The binder covers a largely helical face of a DUF2383 domain-containing protein from Mucilaginibacter. Glycines and alanines leave room on this surface for a helix to lie close, while aromatic and aliphatic side chains offer nonpolar packing and charged residues offer polar partners.

Target sequence: MENTNDKLQEQLEHLLLICNDGIEGYRKAADKSKGIEFTTLFTDYVIQRTEYANELKAQIRQLGGDADNQTGGTLGTLHRLWIDIKYKLTNDEEHVALEACITGEKAAIASYDEVLQGDTLTPELRELLQDQRDGIERALIKAEQLLRVYS

Starting minibinder, 69 residues in three helices: SSNYLFALIAILFAFSTVLRAYGGKNAKKILEDFKQYVKDVVDDEEVIELMNDYMDELYEEYLEYERRR

In silico complex, binder last:
Amino acid sequence: MENTNDKLQEQLEHLLLICNDGIEGYRKAADKSKGIEFTTLFTDYVIQRTEYANELKAQIRQLGGDADNQTGGTLGTLHRLWIDIKYKLTNDEEHVALEACITGEKAAIASYDEVLQGDTLTPELRELLQDQRDGIERALIKAEQLLRVYS
Amino acid sequence: SSNYLFALIAILFAFSTVLRAYGGKNAKKILEDFKQYVKDVVDDEEVIELMNDYMDELYEEYLEYERRR
Repeated sequence: MENTNDKLQEQLEHLLLICNDGIEGYRKAADKSKGIEFTTLFTDYVIQRTEYANELKAQIRQLGGDADNQTGGTLGTLHRLWIDIKYKLTNDEEHVALEACITGEKAAIASYDEVLQGDTLTPELRELLQDQRDGIERALIKAEQLLRVYS
Repeated sequence: SSNYLFALIAILFAFSTVLRAYGGKNAKKILEDFKQYVKDVVDDEEVIELMNDYMDELYEEYLEYERRR
């Protein structure tokens, strides 16, 4: 197997891990959120990231990789995440959640940009990853707009 | 069963994503910065400790992933 195909597969697996963390994180957040605005926001992110994850899996399979064999930790493995604990934040919960989502989405975009800066991509794969990255950026802008309402 | 957990879940997602995007030599600093952020926004010591434990688990999983790359 050539080093270029192995590097590309590793890069796609890295982006897939990021999408999977988003799916698990946003699904759990949607389940725990208050009100229609946040439930809708987080559910829309789950749908988007699921589509992206499926596209990445298809590309990994074309490279001969096992897209169903994901290594590394995900938020889904944290089974004792606070289900029965009552707590208070020092700030508005909506504000804190949106700040965290924005931080995570910026980091996800940075990971896509790192892959897009490289020289491992065919034109077709570059277009796919660019489209995913731009979709994440649109979701980031929506979260930033919502944060202004809650600030 | 929903007791204001979505903000904490969002923080853990952000930590995991930032760690994967910017980690490397900065991974330990990212961990310490997020621990400080949790300390700043959470008003319950037991909850802070639980979040620190989760972030430590995610950090160790990140290190394991990096050894395999």

The binder's first helix supplies most of the interface. Each round mutates the working design, meaning the best binder so far, and is judged against it. All structures and binding effects here are computed rather than measured, so they may be mistaken.

Q: Following Leu58→Lys, how does the binder compare with the starting design?

A: It is predicted to bind comparably. Leucine rests against the target's Leu78, whereas lysine only grazes Asp21 and Leu75. New packing elsewhere may offset the loss, and the starting sequence remains the working design.

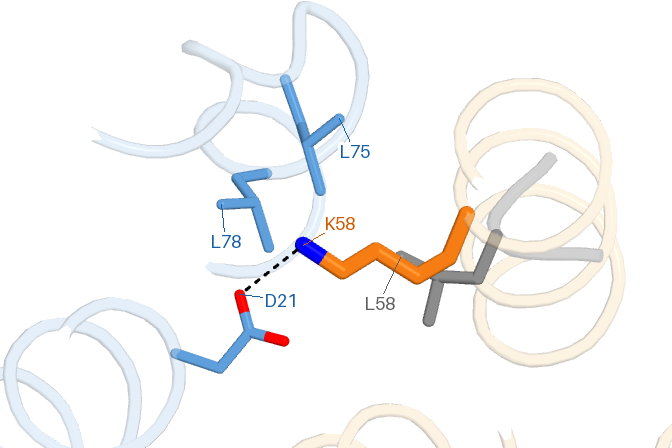
Leu58→Lys, with the old side chain in gray, the new one in orange, and target residues Asp21, Leu75 and Leu78 in blue. Only one of the repeated predictions is pictured each time, with dashes for its possible hydrogen bonds; the text follows the consensus of the predictions, so the two can differ.

Q: Do Ala21→Tyr, Tyr37→Val and Val41→His reduce affinity for the target?

A: Yes, predicted affinity falls sharply. The original residues respectively touch the target's Ala107, hydrogen-bond to Glu99 and pair backbones with Thr90. The variant cannot be placed reliably on the target, so no single mutation can be blamed.

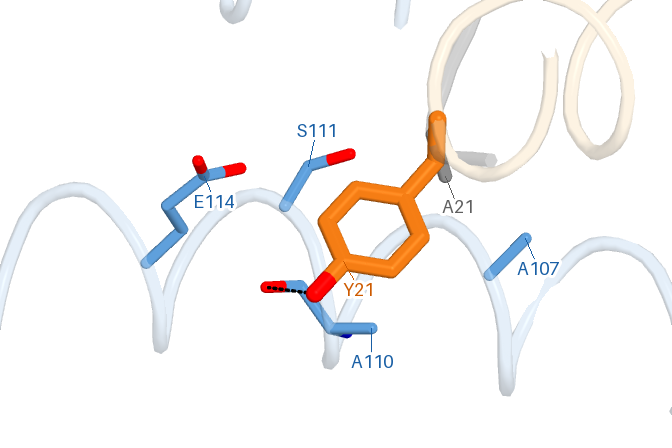
Ala21→Tyr beside target residues Ala107, Ala110, Ser111 and Glu114.

Q: How is binding affected by Tyr54→Leu?

A: Hardly at all, by prediction, and the working design stays. Tyrosine packs against the target's Arg80 and Leu81 and hydrogen-bonds to their backbone. Leucine offers only nonpolar contact, with Leu78 and Leu81, which suggests those hydrogen bonds are dispensable.

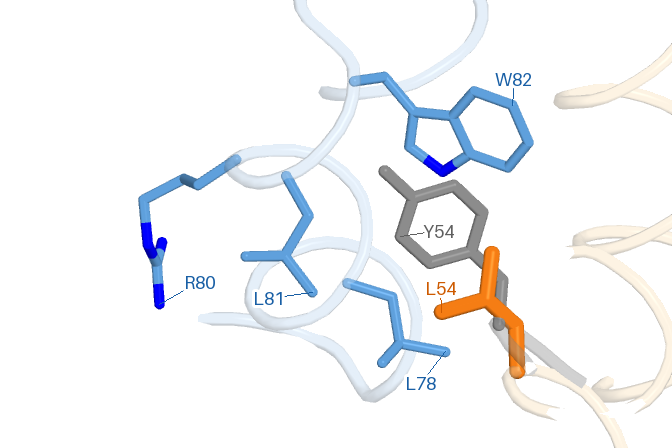
Tyr54→Leu with target residues Leu78, Arg80, Leu81 and Trp82.

Q: What is the call on Ser1→Ala, Ala7→Arg, Leu8→Asn and Ala10→Leu: keep, cut or indifferent?

A: Cut; modelled binding worsens. Arg7 gains a salt bridge to the target's Glu93, and Leu10 reaches beyond Ala97 to Tyr26, Ala29 and Phe42. However, Asn8 gives up leucine's contact with target Tyr87, and the binder's Ile11, Val18 and Tyr37 also lose contacts. Position 1 has no steady partner either way. The losses may outweigh the gains.

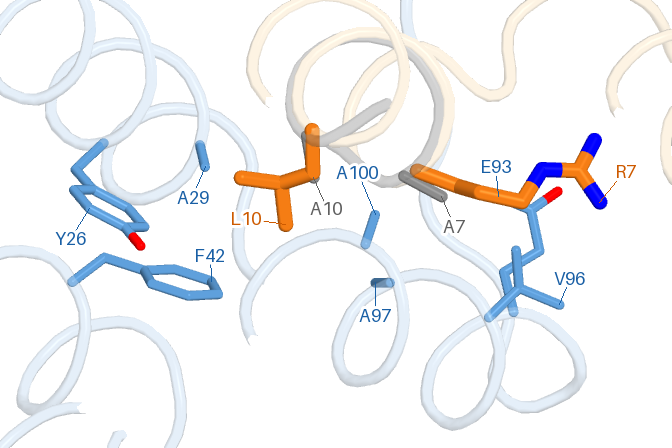
Ala7→Arg and Ala10→Leu among target residues including Tyr26, Phe42, Glu93 and Ala97.

Q: Is binding impaired by Tyr37→Phe?

A: Yes, it is predicted to be severely impaired. The mutation removes just the hydroxyl that hydrogen-bonds to the target's Glu99, yet no dependable complex emerges. That group may help position the binder's second helix, though the previous variant loses the same bond at less cost.

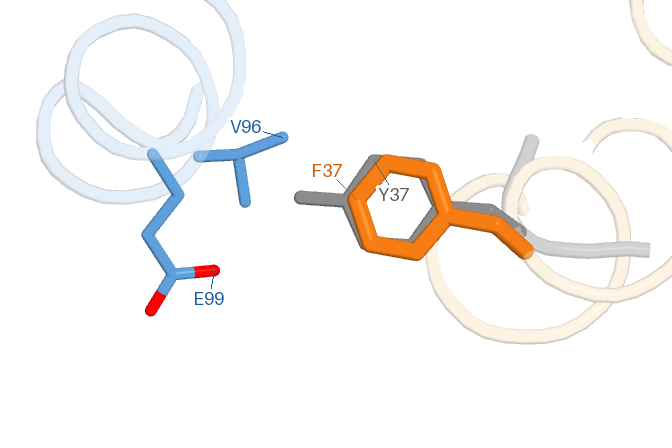
Tyr37→Phe near target residues Val96 and Glu99.

Q: Do Ile9→Trp, Ser16→Arg and Tyr22→Leu bring stronger binding than the working design's?

A: No, computed binding weakens greatly, and the binder's placement becomes uncertain. Originally, Ile9 fits against the target's Gly25, Lys28 and Leu81, Ser16 hydrogen-bonds to Asp21, and Tyr22 covers Ala107 and Ala110. Bulky tryptophan and arginine could crowd this closely fitted helix.

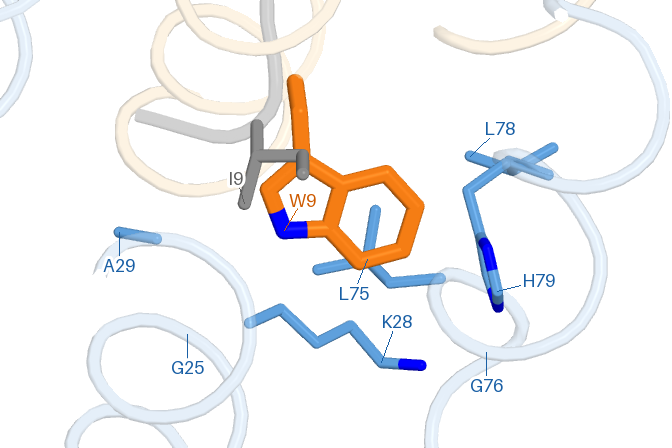
Ile9→Trp with target residues including Gly25, Lys28, Ala29 and Leu78.

Q: After Ser2→Tyr, Leu12→Val, Phe34→Thr and Val41→Ser, how does the binder compare with the working design?

A: It is expected to bind far worse. Ser2 and Phe34 only skim the target, while Leu12 meets its Leu81 and Val41 bonds to its Thr90 through the backbone. Shrinking hydrophobic residues might loosen the binder's own fold, but there is no trustworthy new complex to check.

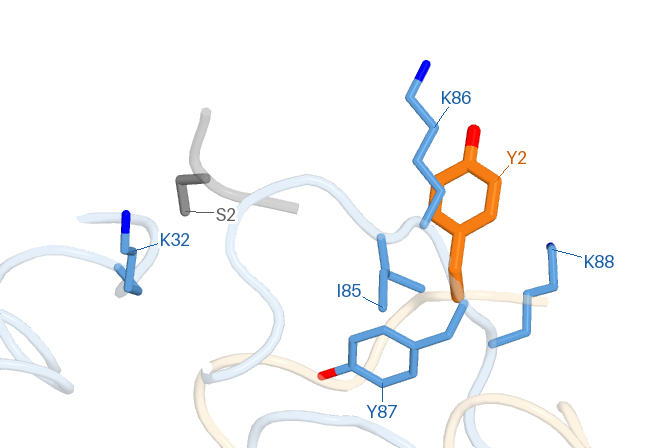
Ser2→Tyr, with the variant laid onto the earlier design's pose, near target residues including Lys32, Lys86 and Tyr87.

Q: Do Asn3→Ala, Phe6→Glu, Thr17→Leu and Val47→Phe lower the binder's affinity?

A: Yes, modelled affinity drops steeply, with no clear binding arrangement. Phe6 occupies a partly nonpolar site around the target's Ala29, Phe42 and Ala97, and Thr17 lies close against Gly104, Ala107 and Ala108. Charge in the first site or bulk in the second could be costly, though neither is tested alone.

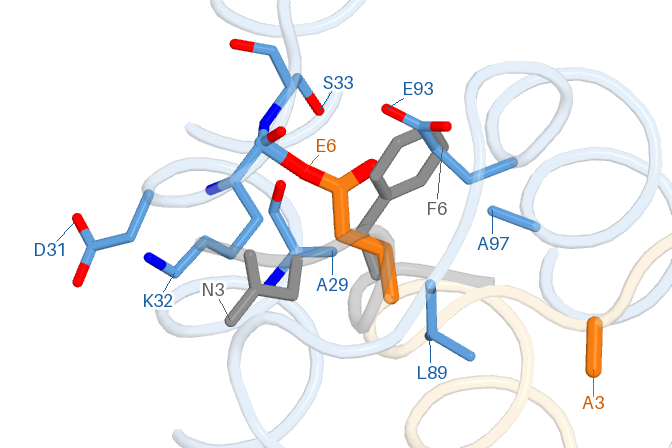
Phe6→Glu and Asn3→Ala near target residues including Ala29, Lys32, Glu93 and Ala97.

Q: What happens to binding with Ala14→Thr, Met51→Gly and Tyr65→Leu?

A: It suffers heavily in the prediction, which finds no convincing fit. Ala14 sits against the target's Ala100 and Thr103, where a branched side chain may lack room, and Tyr65 touches Leu17. Met51 has no lasting target contact, but glycine could destabilize the binder's third helix.

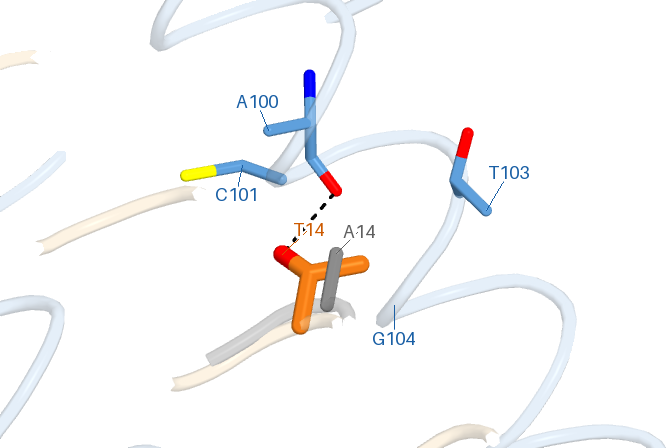
Ala14→Thr facing target residues Ala100, Cys101, Thr103 and Gly104.

Q: Keep, cut or indifferent: Tyr4→Phe, Val41→Ser, Tyr59→Leu and Glu61→Phe?

A: Cut; predicted binding is much poorer. Beforehand, Tyr4 lies among the target's Lys34, Tyr87 and Glu93, Val41 pairs with Thr90, and Glu61 touches Gly73. The variant's position is too uncertain for contacts to explain the result.

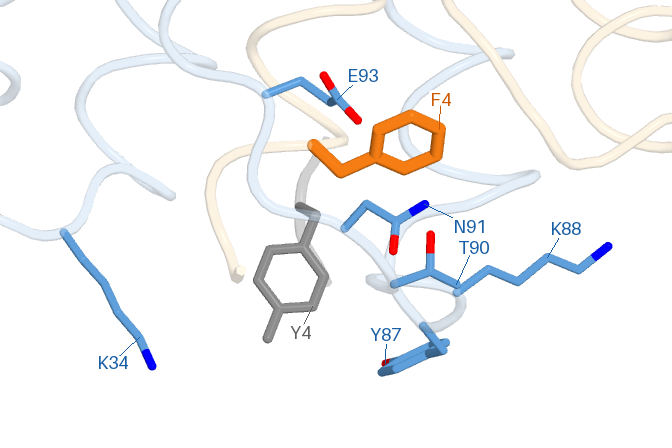
Tyr4→Phe with target residues including Lys34, Tyr87 and Glu93.

Q: Is binding impaired by Leu5→Ile, Phe6→Ala and Tyr54→Lys?

A: Not at all; predicted binding is greatly enhanced, and all three mutations enter the working design. Ile5 keeps the target's Lys32 and Trp82 but releases Tyr87. Ala6 only brushes the site that phenylalanine filled, and Lys54 trades tyrosine's hydrogen bonds for packing along target Leu78 and Leu81. Meanwhile, the binder's Asn3 gains contact with Lys34 and a hydrogen bond to Glu94. Removing the ring at position 6 may let this end of the helix settle, although this round cannot assign credit.

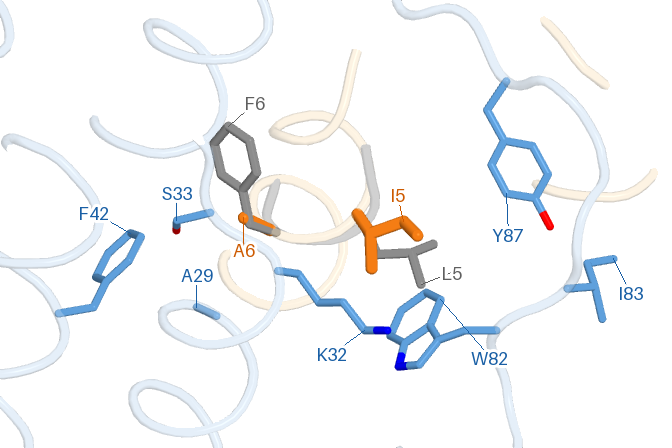
Phe6→Ala and Leu5→Ile with target residues including Lys32, Phe42, Trp82 and Tyr87.

Q: Does Ala6→Met bring stronger binding than the working design's?

A: Yes, stronger binding is predicted, and Met6 is carried forward. Where alanine scarcely reaches the target, methionine nestles against Ser33, Phe38 and Phe42. Its flexible, nonpolar chain probably fills the space without displacing its neighbours.

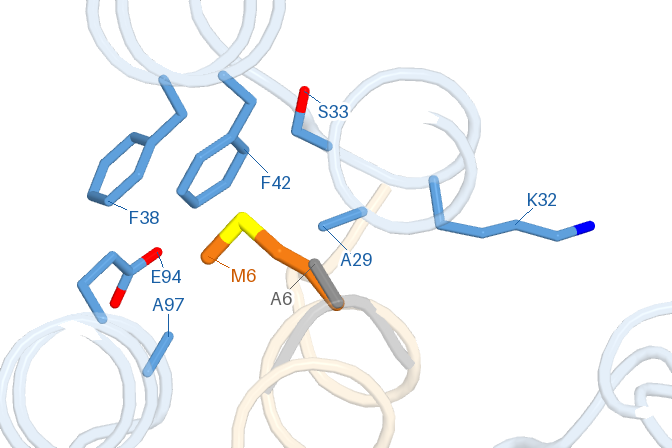
Ala6→Met beside target residues including Ser33, Phe38 and Phe42.

Q: Following Met6→Phe, how does the binder compare with the working design?

A: It is computed to bind far worse, so methionine stays. Phenylalanine touches more of the target, adding Ala29, Lys32 and Ala97 among others, but the binder's Asn3 loses its hydrogen bonds to Lys34 and Glu93. The rigid ring seems to gain packing at the expense of this polar anchor: more contact need not mean a better fit.

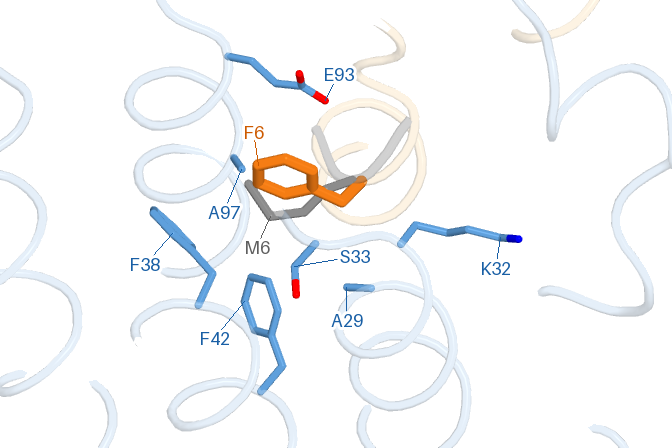
Met6→Phe among target residues including Ala29, Phe38, Phe42 and Glu93.

Q: Do Asn3→Asp, Ile5→Ala, Arg20→Tyr and Val47→Ile reduce affinity?

A: Yes, expected affinity decreases greatly. Asp3 loses asparagine's hydrogen bonds to the target's Lys34, Glu93 and Glu94 and lands near the like-charged Asp84. Ala5 no longer reaches target Trp82, and Tyr20 cannot make arginine's salt bridge with Asp21. Ile47 adds contact with target Ile85, apparently too little to compensate.

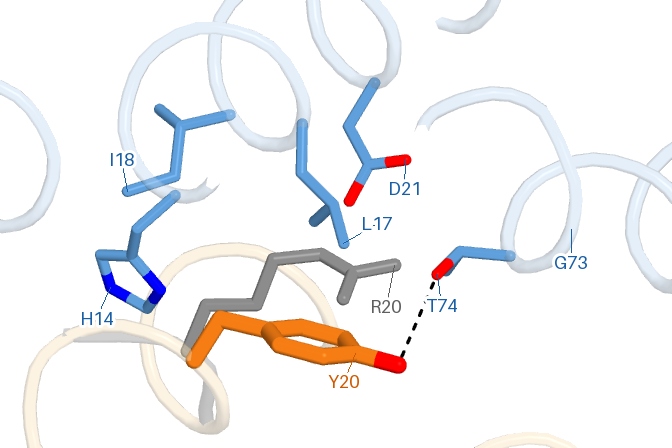
Arg20→Tyr with target residues including His14, Leu17, Asp21 and Thr74.

Q: How is binding affected by Asn3→Asp, Ile5→Ala and Tyr65→Arg?

A: Very negatively, by prediction, even with the binder's Arg20 intact. Ala5 still touches the target's Lys32 and Trp82, and Arg65 keeps Leu17, but Asp3 again loses the hydrogen bonds. Aspartate lacks asparagine's donor group and would repel target Glu93 and Glu94, making it the likeliest cause, though it never appears without Ala5.

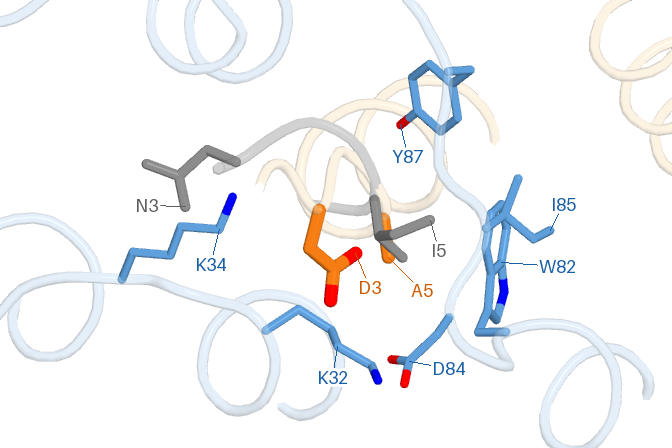
Asn3→Asp and Ile5→Ala, with the old binder laid onto the new pose, near target residues including Lys32, Lys34 and Trp82.

Q: What is the call on Met6→Ala, Ala10→Leu, Ser16→Asn and Glu61→Gln: keep, cut or indifferent?

A: Keep; modelled binding improves, and all four join the working design. Ala6 withdraws to the target's Ala29 and Lys32, while Leu10 extends from Ala97 to Tyr26, Ala29 and Phe42. Position 16 switches its hydrogen bond from target Asp21 to Thr74, and position 61 remains marginal. Leu10 may take over methionine's job at Phe42. In round four it shares that region with the binder's bulky Phe6, so the two positions may compete for space, although other mutations accompany it both times.

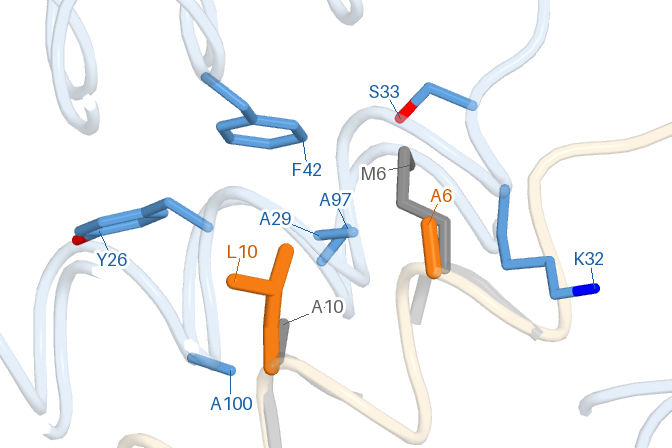
Met6→Ala and Ala10→Leu with target residues including Tyr26, Ala29, Phe42 and Ala97.

Q: Is binding impaired by Ala21→Leu, Asp43→Asn and Leu50→Tyr?

A: Yes, a large impairment is predicted. Leu21 keeps the target's Ala107 and adds Ser111, but position 43 loses its backbone pairing with Lys88, and position 50 leaves Leu81. The binder's Arg20 and Tyr22 also shed contacts, suggesting that leucine between them disturbs the helix's seating.

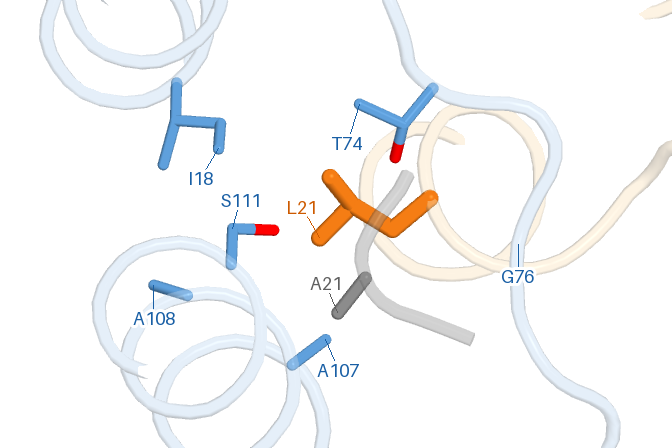
Ala21→Leu near target residues including Ile18, Ala107 and Ser111.

Q: Does Val18→Ile bring stronger binding than the working design's?

A: No, computed binding weakens. Isoleucine retains the target's Ala107 and adds Thr103. Elsewhere, the binder's Ile5 gains target Tyr87 while its Leu50 loses Leu81. The extra bulk may shift the binder, but the contacts give no clear explanation.

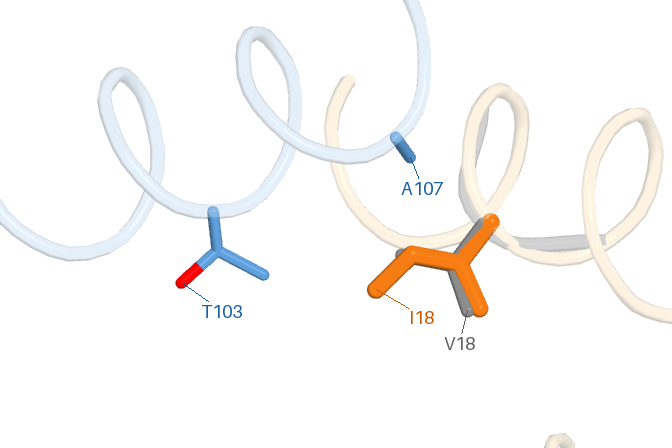
Val18→Ile beside target residues Thr103 and Ala107.

Q: After Asn3→Ser, Leu10→Trp and Leu12→Met, how does the binder compare with the working design?

A: It is predicted to bind far worse. Ser3 keeps the hydrogen bond to the target's Glu94 but loses those to Lys34 and Glu93. Trp10 leaves target Ala29 and Phe42 for Gly25, Ala100 and Cys101, and position 12 exchanges Leu75 for Leu78. The binder's Ile5, Ala6 and Ile9 lose packing too, as might happen if tryptophan props the helix away.

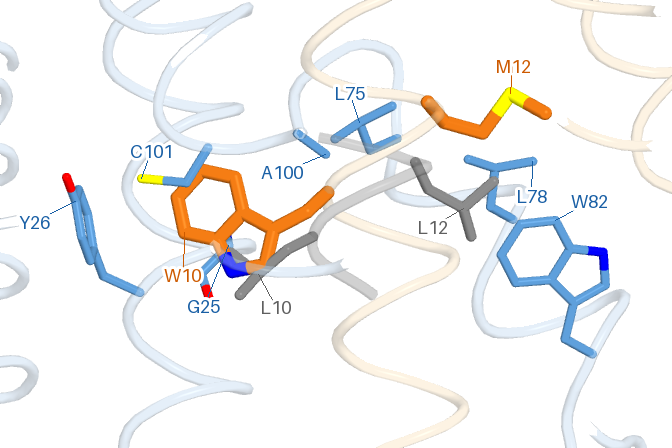
Leu10→Trp and Leu12→Met with target residues including Gly25, Tyr26, Leu75 and Leu78.

The best design overall comes from round sixteen and is predicted to bind far better than the start, with a confidently modelled interface. It carries Leu5→Ile, Phe6→Ala, Ala10→Leu, Ser16→Asn, Tyr54→Lys and Glu61→Gln.

Final sequence: SSNYIAALILILFAFNTVLRAYGGKNAKKILEDFKQYVKDVVDDEEVIELMNDKMDELYEQYLEYERRR

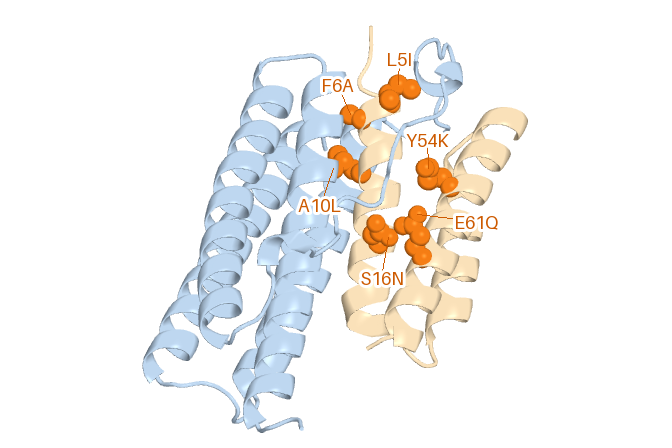
The whole final complex, with the target pale blue, the binder pale orange, and side chains that differ from the start as orange spheres.

For this target, the predictions favor a close-lying first helix with moderately sized nonpolar side chains near the target's Phe42. Either Met6 with Ala10 or, in the best design, Ala6 with Leu10 serves there. The binder's Ile5, Ile9 and Phe13 extend the packing, while compact Ala14, Thr17, Val18 and Ala21 face the target's helix from Ala100 to Ala108.

They also favor polar anchors at both ends of that binder helix: a neutral amide at position 3 for the target's Lys34, Glu93 and Glu94, and arginine at position 20 for Asp21. Binder positions 41 and 43 pair with the target's loop backbone, while positions 54 and 58 appear more tolerant of change.

Single mutations argue against phenylalanine at binder position 6, isoleucine at 18 and removing the hydroxyl of Tyr37, even though its bond to target Glu99 is absent from the final model. Less certainly, since the mutations come in groups, the predictions disfavor negative charge at positions 3 and 6, tryptophan at 9 or 10, and added bulk where the binder's first helix lies against the target's alanines.